Researcher: The target is a bacterial HicB family protein: MKGLTYLAILEPSGEKSYSLRFPDMPGCYSDGKDLEDALKNAKDALELHYYGIVKDGEEVPESTGTVSQEEAEGCLVCPVTIYPDVVMEKYNNKKIKTNCTLPAWLKEIAENNHINYSQVLESAIKQKLGLNQ

The starting nanobody, numbered sequentially along its chain, is: QVQLQESGGGLVQAGGSLRLSCAASGTHAVHDKGGWYRQAPGKQREWVAGIADTTLQHYADFVKGRFTISRDNAKNTVFLQMNSLKPEDTAVYYCNREHKGWSYGKDPWGKGTQVTVSS

Predicted structure:
């Protein structure tokens, strides 16, 4: 399993808090209330940003593995590693809300029988598309 | 579904100012980031500025000190105040957001708003 590593720049932004960004991944930024929170948020932000780039069909920026002395001044420089296959599986399987309507008589019967709409909807879509294996 | 509408572009002389707006409709997310990007003819789209769900602003080096990003907390609107504009700032400007649990990454790009800076 191949990882991608990008350097995060963590700039102190308060007593314990940090602002963070990835020089090689422009537009990927976050913050944290303390160092531990900032490091967790850096990984989350990088994963989500990577996913978005891939879903948009854009080219993933190359990691240089370096940060200029000017950018690093007064900051912590932290390597952050993500695994593309894991990221894509994580976000492709993430459940999102979908709004649907049903005839009132059907909705009433379904509720009386404790039907899980999400499970039924997912199963039916998979079956219709031939995705059950 | 998030819908993004950029506005506020136009033609200005060098040294002038413009204020861009990005109105979003749809679902809020835990990490409701706002970002501005630009694309000049024949060039790749590049990130310009971003604002996190806190008030912390982030800027690309080429606009630092001239542009200010802000957000109207009442309603899914992000602004880009552009001062001391240069001809090099001429581009189509796009907004985008990352929404945890909504778009699985970047929202679809809008039409953008044209900014033209004459010398």

Modeller: Every structure and binding outcome here is predicted, and none is measured.

Researcher: The first step pairs G34T with Y104G. Is the predicted effect on affinity positive, negative or null?

Modeller: Negative, and no reliable pose emerges. In the starting binder, Gly34 in CDR1 hydrogen-bonds through its backbone to target Tyr29, while Tyr104 in CDR3 rests against target Tyr91, Lys94 and Ile96. Glycine cannot replace that ring, though either substitution could be responsible.

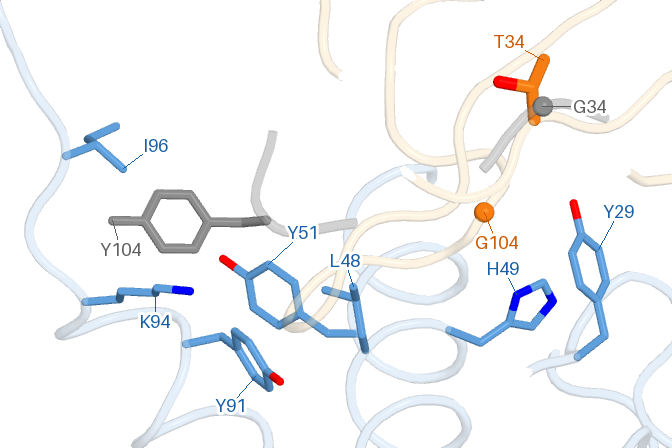
Y104G and G34T with target Tyr29, Tyr91, Lys94 and Ile96; old side chains are gray, new ones orange and target residues blue. Throughout, dashed lines are the polar contacts of just the one model drawn; the text goes by what most predictions agree on, which may be fewer bonds.

Researcher: Is G50D with G105E neutral for predicted binding?

Modeller: No, it's detrimental, again without a dependable pose. Binder Gly50 in CDR2 grazes target Tyr29, and Gly105 in CDR3 grazes target Leu48, Tyr51 and Gly52. Carboxylates may be costly to bury beside these uncharged residues.

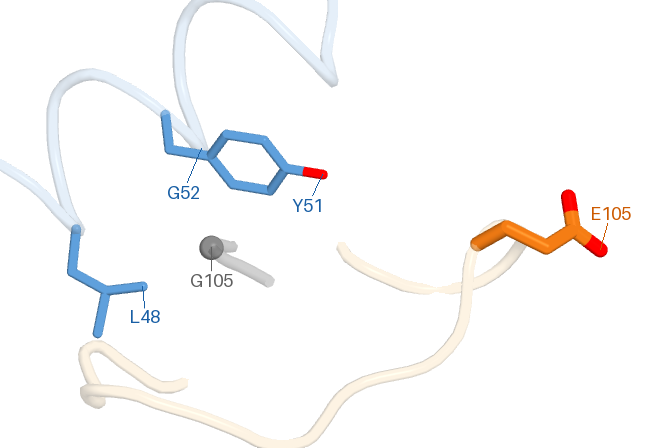
G105E with target Leu48, Tyr51 and Gly52.

Researcher: Are G105L and K106G expected to let the binder engage more strongly?

Modeller: No, about as strongly. The pose shifts, binder Leu105 meets target Ile96, and position 106 loses its faint contacts. Binder Lys100 gains a salt bridge to target Glu58, but binder Lys33 leaves target Tyr29. The gains and losses may cancel, and the starting design remains the current lead.

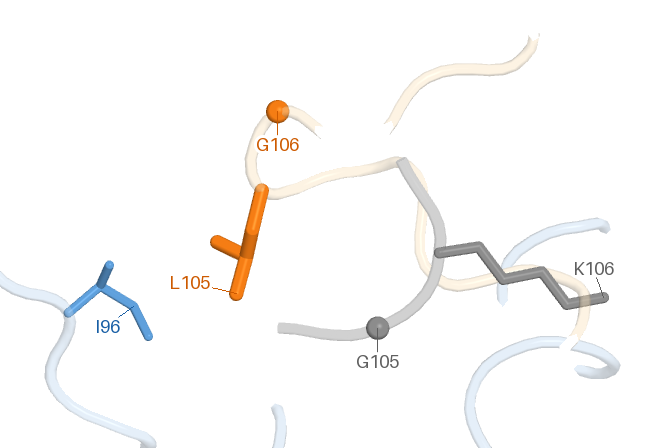
G105L and K106G with target Ile96.

Researcher: Does K33Y with Y104G disrupt the modelled association?

Modeller: Yes, it is disrupted, and the binder cannot be placed with confidence. Its Lys33 in CDR1 normally lies against target Tyr29 and hydrogen-bonds to that residue's backbone. This contact is altered just as the binder's Tyr104 ring is removed, so the effects are inseparable.

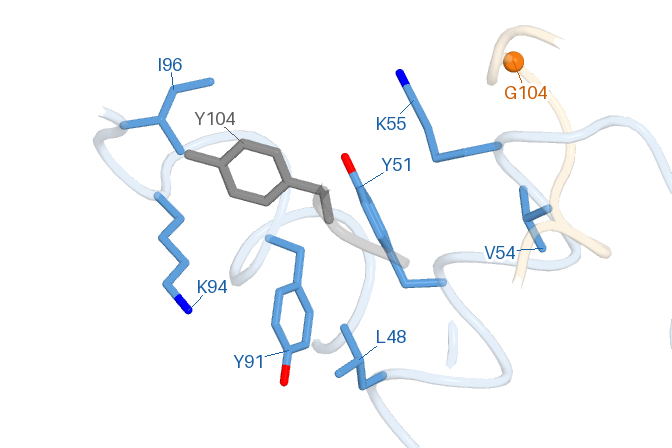
Y104G with target Tyr91, Lys94 and Ile96.

Researcher: Is K33I with Y104E a predicted improvement or regression?

Modeller: A regression, with no trustworthy pose. Isoleucine lacks lysine's hydrogen-bonding tip, and glutamate lacks tyrosine's flat face. Every variant without binder Tyr104 has lost its pose, suggesting that the ring anchors the current lead, although each carries a second substitution.

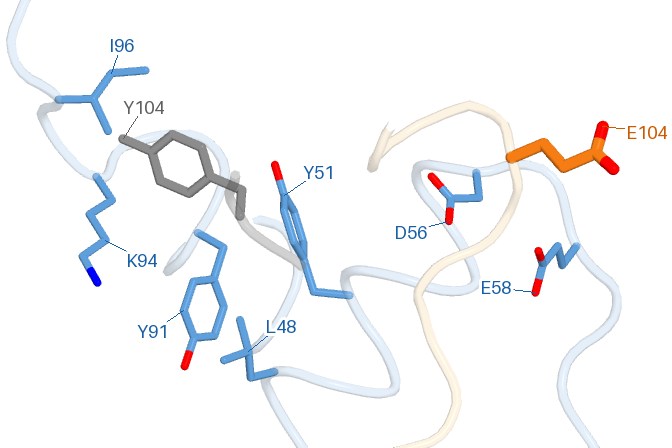
Y104E with target Tyr91, Lys94 and Ile96.

Researcher: Does H58I with G101W do anything to computed binding?

Modeller: Yes, it weakens it, leaving the placement uncertain. Binder His58 in CDR2 lies against target Tyr29, where branched isoleucine may fit less well than a ring. Alternatively, tryptophan may crowd CDR3, where binder Gly101 only brushes target Lys94.

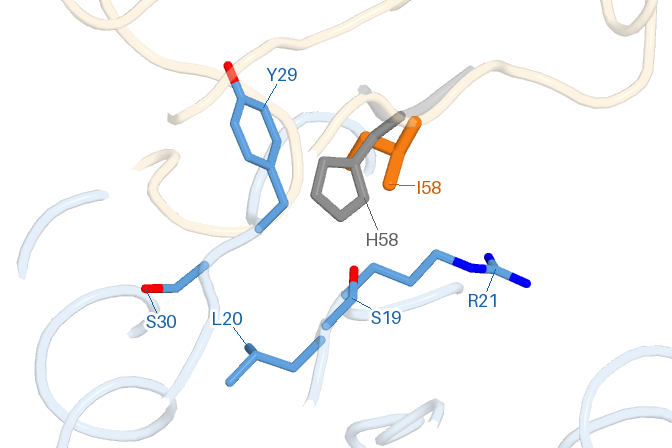
H58I with target Ser19, Arg21 and Tyr29.

Researcher: Is the expected effect of E98L with K100D positive, negative or null?

Modeller: Negative, and no convincing complex forms. Leucine cannot make the hydrogen bond from binder Glu98 to target His49. Binder Lys100 has no stable contact to lose, but reversing its charge could also unsettle CDR3.

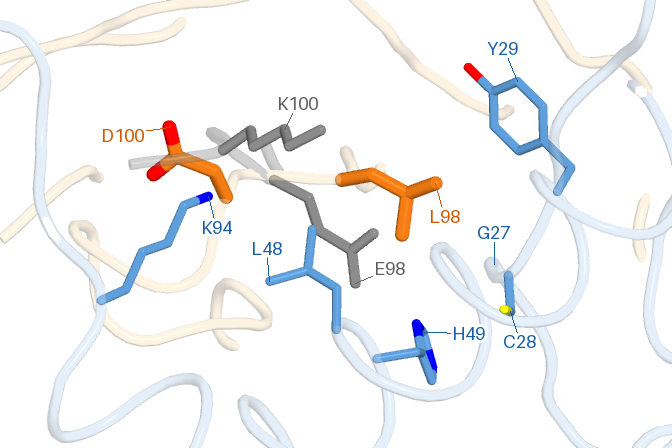
E98L and K100D with target Leu48, His49 and Lys94.

Researcher: Is A52T with H58F neutral in the predictions?

Modeller: No, it's greatly beneficial, and this variant becomes the current lead. In CDR2, binder Thr52 keeps alanine's contact with target Tyr29 and adds packing and a hydrogen bond to target Asp31. Binder Phe58 also retains target Tyr29 while reaching target Ser19. A hydroxyl beside an acid and a nonpolar ring beside a tyrosine both plausibly help, but their shares are unknown.

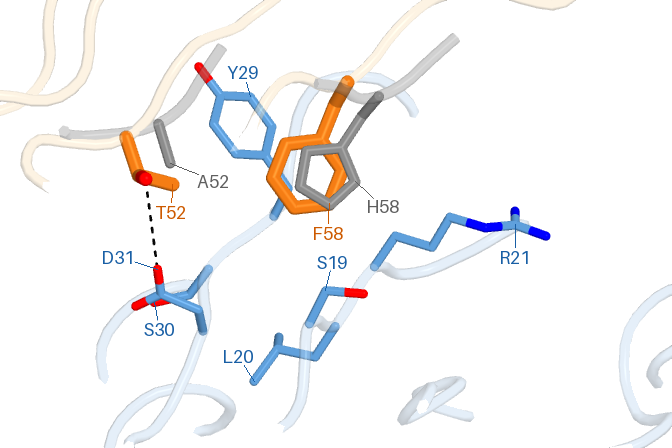
H58F and A52T with target Ser19, Tyr29 and Asp31.

Researcher: Will G34L with W102Y give stronger modelled engagement?

Modeller: No, weaker. Binder Leu34 preserves the backbone bond to target Tyr29, and Tyr102 in CDR3 just skims target Lys94, where tryptophan had no lasting contact. Binder Thr52 loses its hydrogen bond to target Asp31, which may explain the decline, though the contacts don't show which substitution causes it.

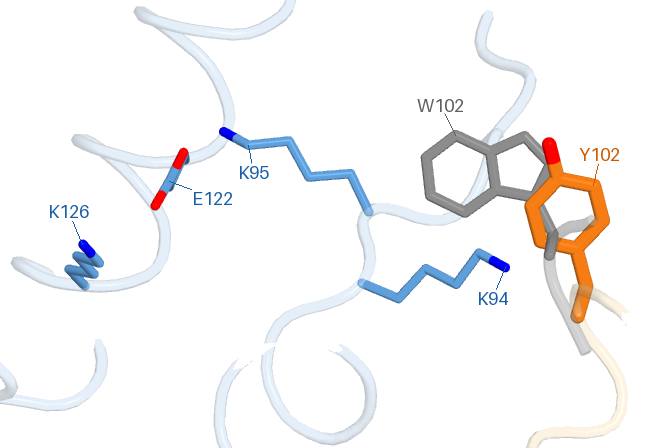
W102Y with target Lys94 and Lys95.

Researcher: Are L56S and H99Y predicted to disrupt association?

Modeller: No, they promote it, and both enter the current lead. Binder Leu56 in CDR2 touches target Ser19 and Asp31; serine gives up the former but hydrogen-bonds to the latter, probably suiting the carboxylate better. Binder Tyr99, like the histidine, makes no consistent contact, yet its neighbours Lys100 and Trp102 now reach target Lys94. Either substitution could contribute.

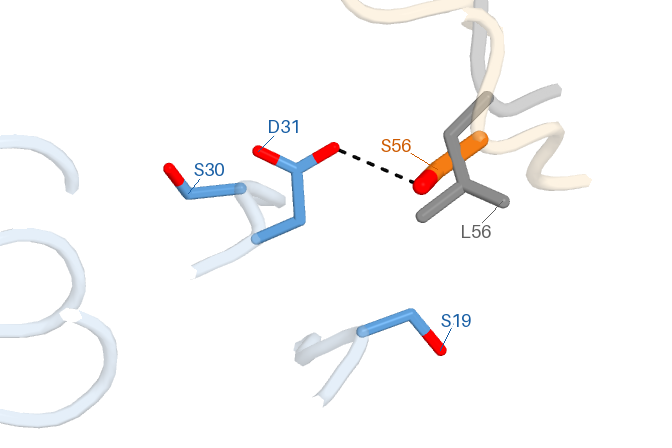
L56S with target Ser19, Ser30 and Asp31.

Researcher: Is G50P with I51F a computed improvement or regression?

Modeller: A large regression, with no reliable pose. Both CDR2 positions only brush target Tyr29 in the current lead. Proline restricts the backbone and removes an amide hydrogen, while phenylalanine adds bulk, so either might distort the strand leading into binder Thr52.

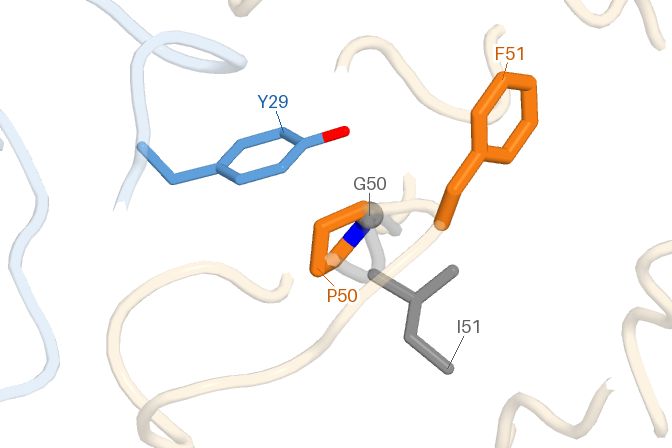
G50P and I51F with target Tyr29.

Researcher: Does T52S with F58Y change predicted binding at all?

Modeller: Yes, it weakens it greatly. Binder Ser52 still hydrogen-bonds to target Asp31 but loses threonine's packing along target Tyr29, Ser30 and Asp31. Binder Tyr58 gains a bond to the backbone of target Ser30, yet loses target Leu20 and Arg21, and the pose shifts. Close packing seems to matter more here than an extra hydrogen bond.

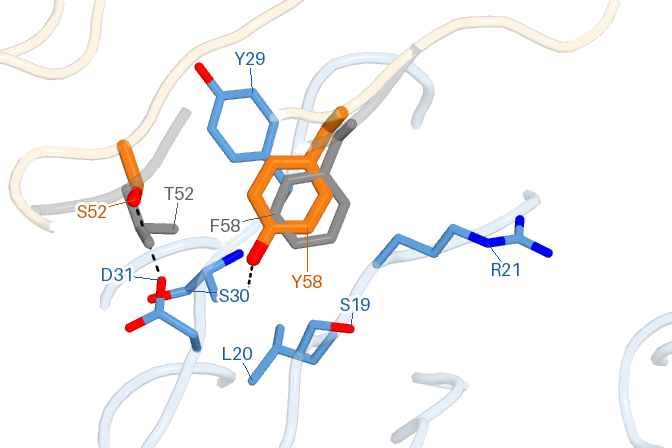
F58Y and T52S with target Leu20, Arg21, Tyr29, Ser30 and Asp31.

Researcher: Is the modelled effect of A29L with S103V positive, negative or null?

Modeller: Positive, and both join the current lead. Binder position 29 in CDR1 makes no stable contact either way. In CDR3, Val103 nestles against target Tyr51, Tyr91 and Lys94, where serine had no hold. The pose shifts, bringing binder Tyr99 onto target His49 and Gly52 and moving binder Trp102 from target Lys94 to target Tyr51. Valine's nonpolar fit is the likelier explanation, but it is not isolated.

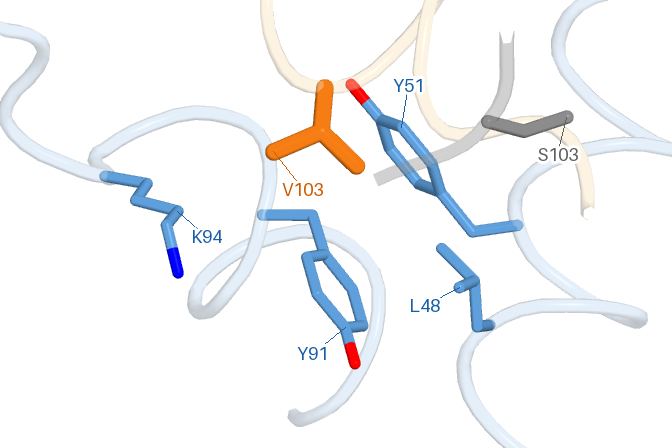
S103V with target Tyr51, Tyr91 and Lys94.

Researcher: Is G34T with V103D expected to be neutral?

Modeller: No, it's detrimental. Binder Thr34 keeps the backbone bond to target Tyr29, but Asp103 abandons valine's site and merely grazes target Lys55. A carboxylate probably suits that aromatic patch poorly. Binder Thr52 also loses packing, so the CDR1 substitution may share the blame.

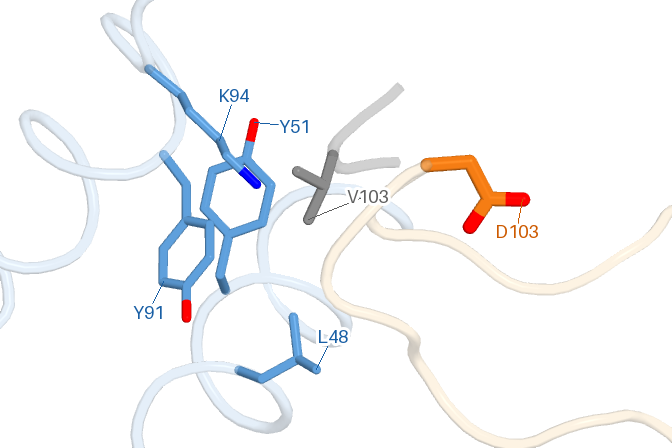
V103D with target Tyr51, Tyr91 and Lys94.

Researcher: Will K33Y with W102G strengthen predicted engagement?

Modeller: No, it is much weaker. Binder Tyr33 retains contact with target Tyr29 and Ser30, though not the bond to the Tyr29 backbone. In the current lead, binder Trp102 covers target Tyr51, Gly52, Lys55 and Asp56, hydrogen-bonding to the last. Glycine offers only a backbone bond to target Lys94. The pose shifts and binder Val103 leaves both its tyrosines, suggesting that the indole supports the surrounding loop.

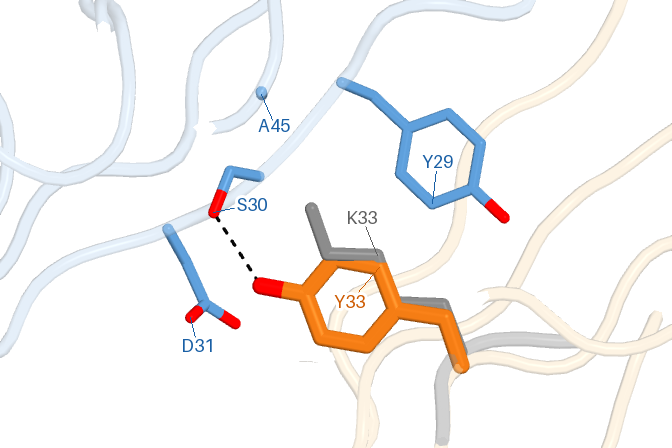
K33Y with target Tyr29 and Ser30.

Researcher: Does I51L with W102L disrupt the computed association?

Modeller: Yes, severely. Binder Leu51 keeps isoleucine's backbone bond to target Tyr29, but Leu102 only skims target Lys94 and Ile96. Binder Lys33 also loses target Ser30, and binder Tyr99 loses target His49. Hydrophobicity alone seems unable to replace tryptophan's broad ring and hydrogen-bond donor, although I51L may contribute.

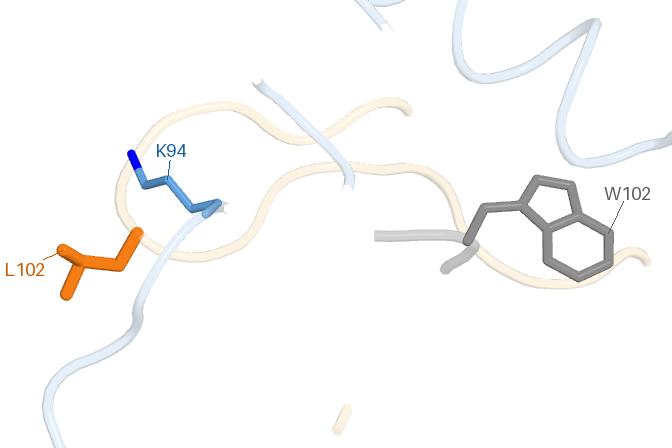
W102L with target Lys94.

Researcher: Which design ranks best overall?

Modeller: The one carrying A29L, A52T, L56S, H58F, H99Y and S103V. It has a confidently modelled interface and is predicted to bind far better than the start: QVQLQESGGGLVQAGGSLRLSCAASGTHLVHDKGGWYRQAPGKQREWVAGITDTTSQFYADFVKGRFTISRDNAKNTVFLQMNSLKPEDTAVYYCNREYKGWVYGKDPWGKGTQVTVSS

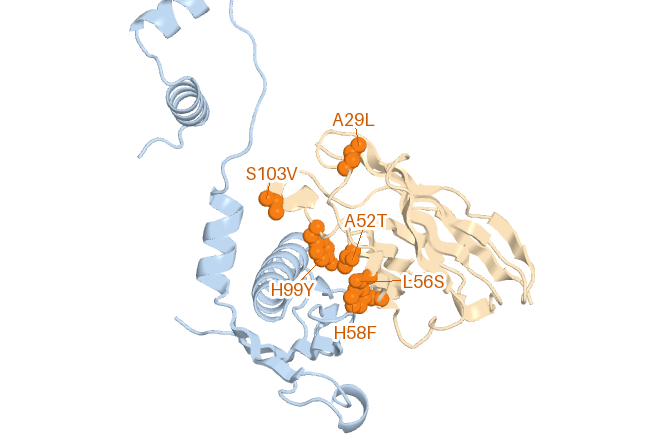
The final complex, with the target pale blue, the binder pale orange and side chains that differ from the start as orange spheres.

Researcher: What does this target want from a binder?

Modeller: The predictions favor covering two patches. Along the target's Tyr29 to Asp31 strand, they favor the binder's Lys33, framework Trp47, backbone bonds from positions 34 and 51, and a nonpolar ring, Phe58. Small hydroxyl side chains at binder positions 52, 54 and 56 suit target Asp31, with threonine at 52 adding packing.

On the target's helix from Leu48 to Asp56 and the nearby Tyr91, Lys94 and Ile96, they favor aromatic and nonpolar CDR3 residues: Tyr99, Trp102, Val103 and Tyr104. Binder Trp102 and framework Trp109 also supply hydrogen bonds to target Asp56.

They disfavor new acids in CDR3, shrinking binder Trp102 or Tyr104, replacing binder Gly34 or Gly50, and trading CDR2 packing for extra polarity. Because the substitutions come in pairs, each single-position preference remains an inference.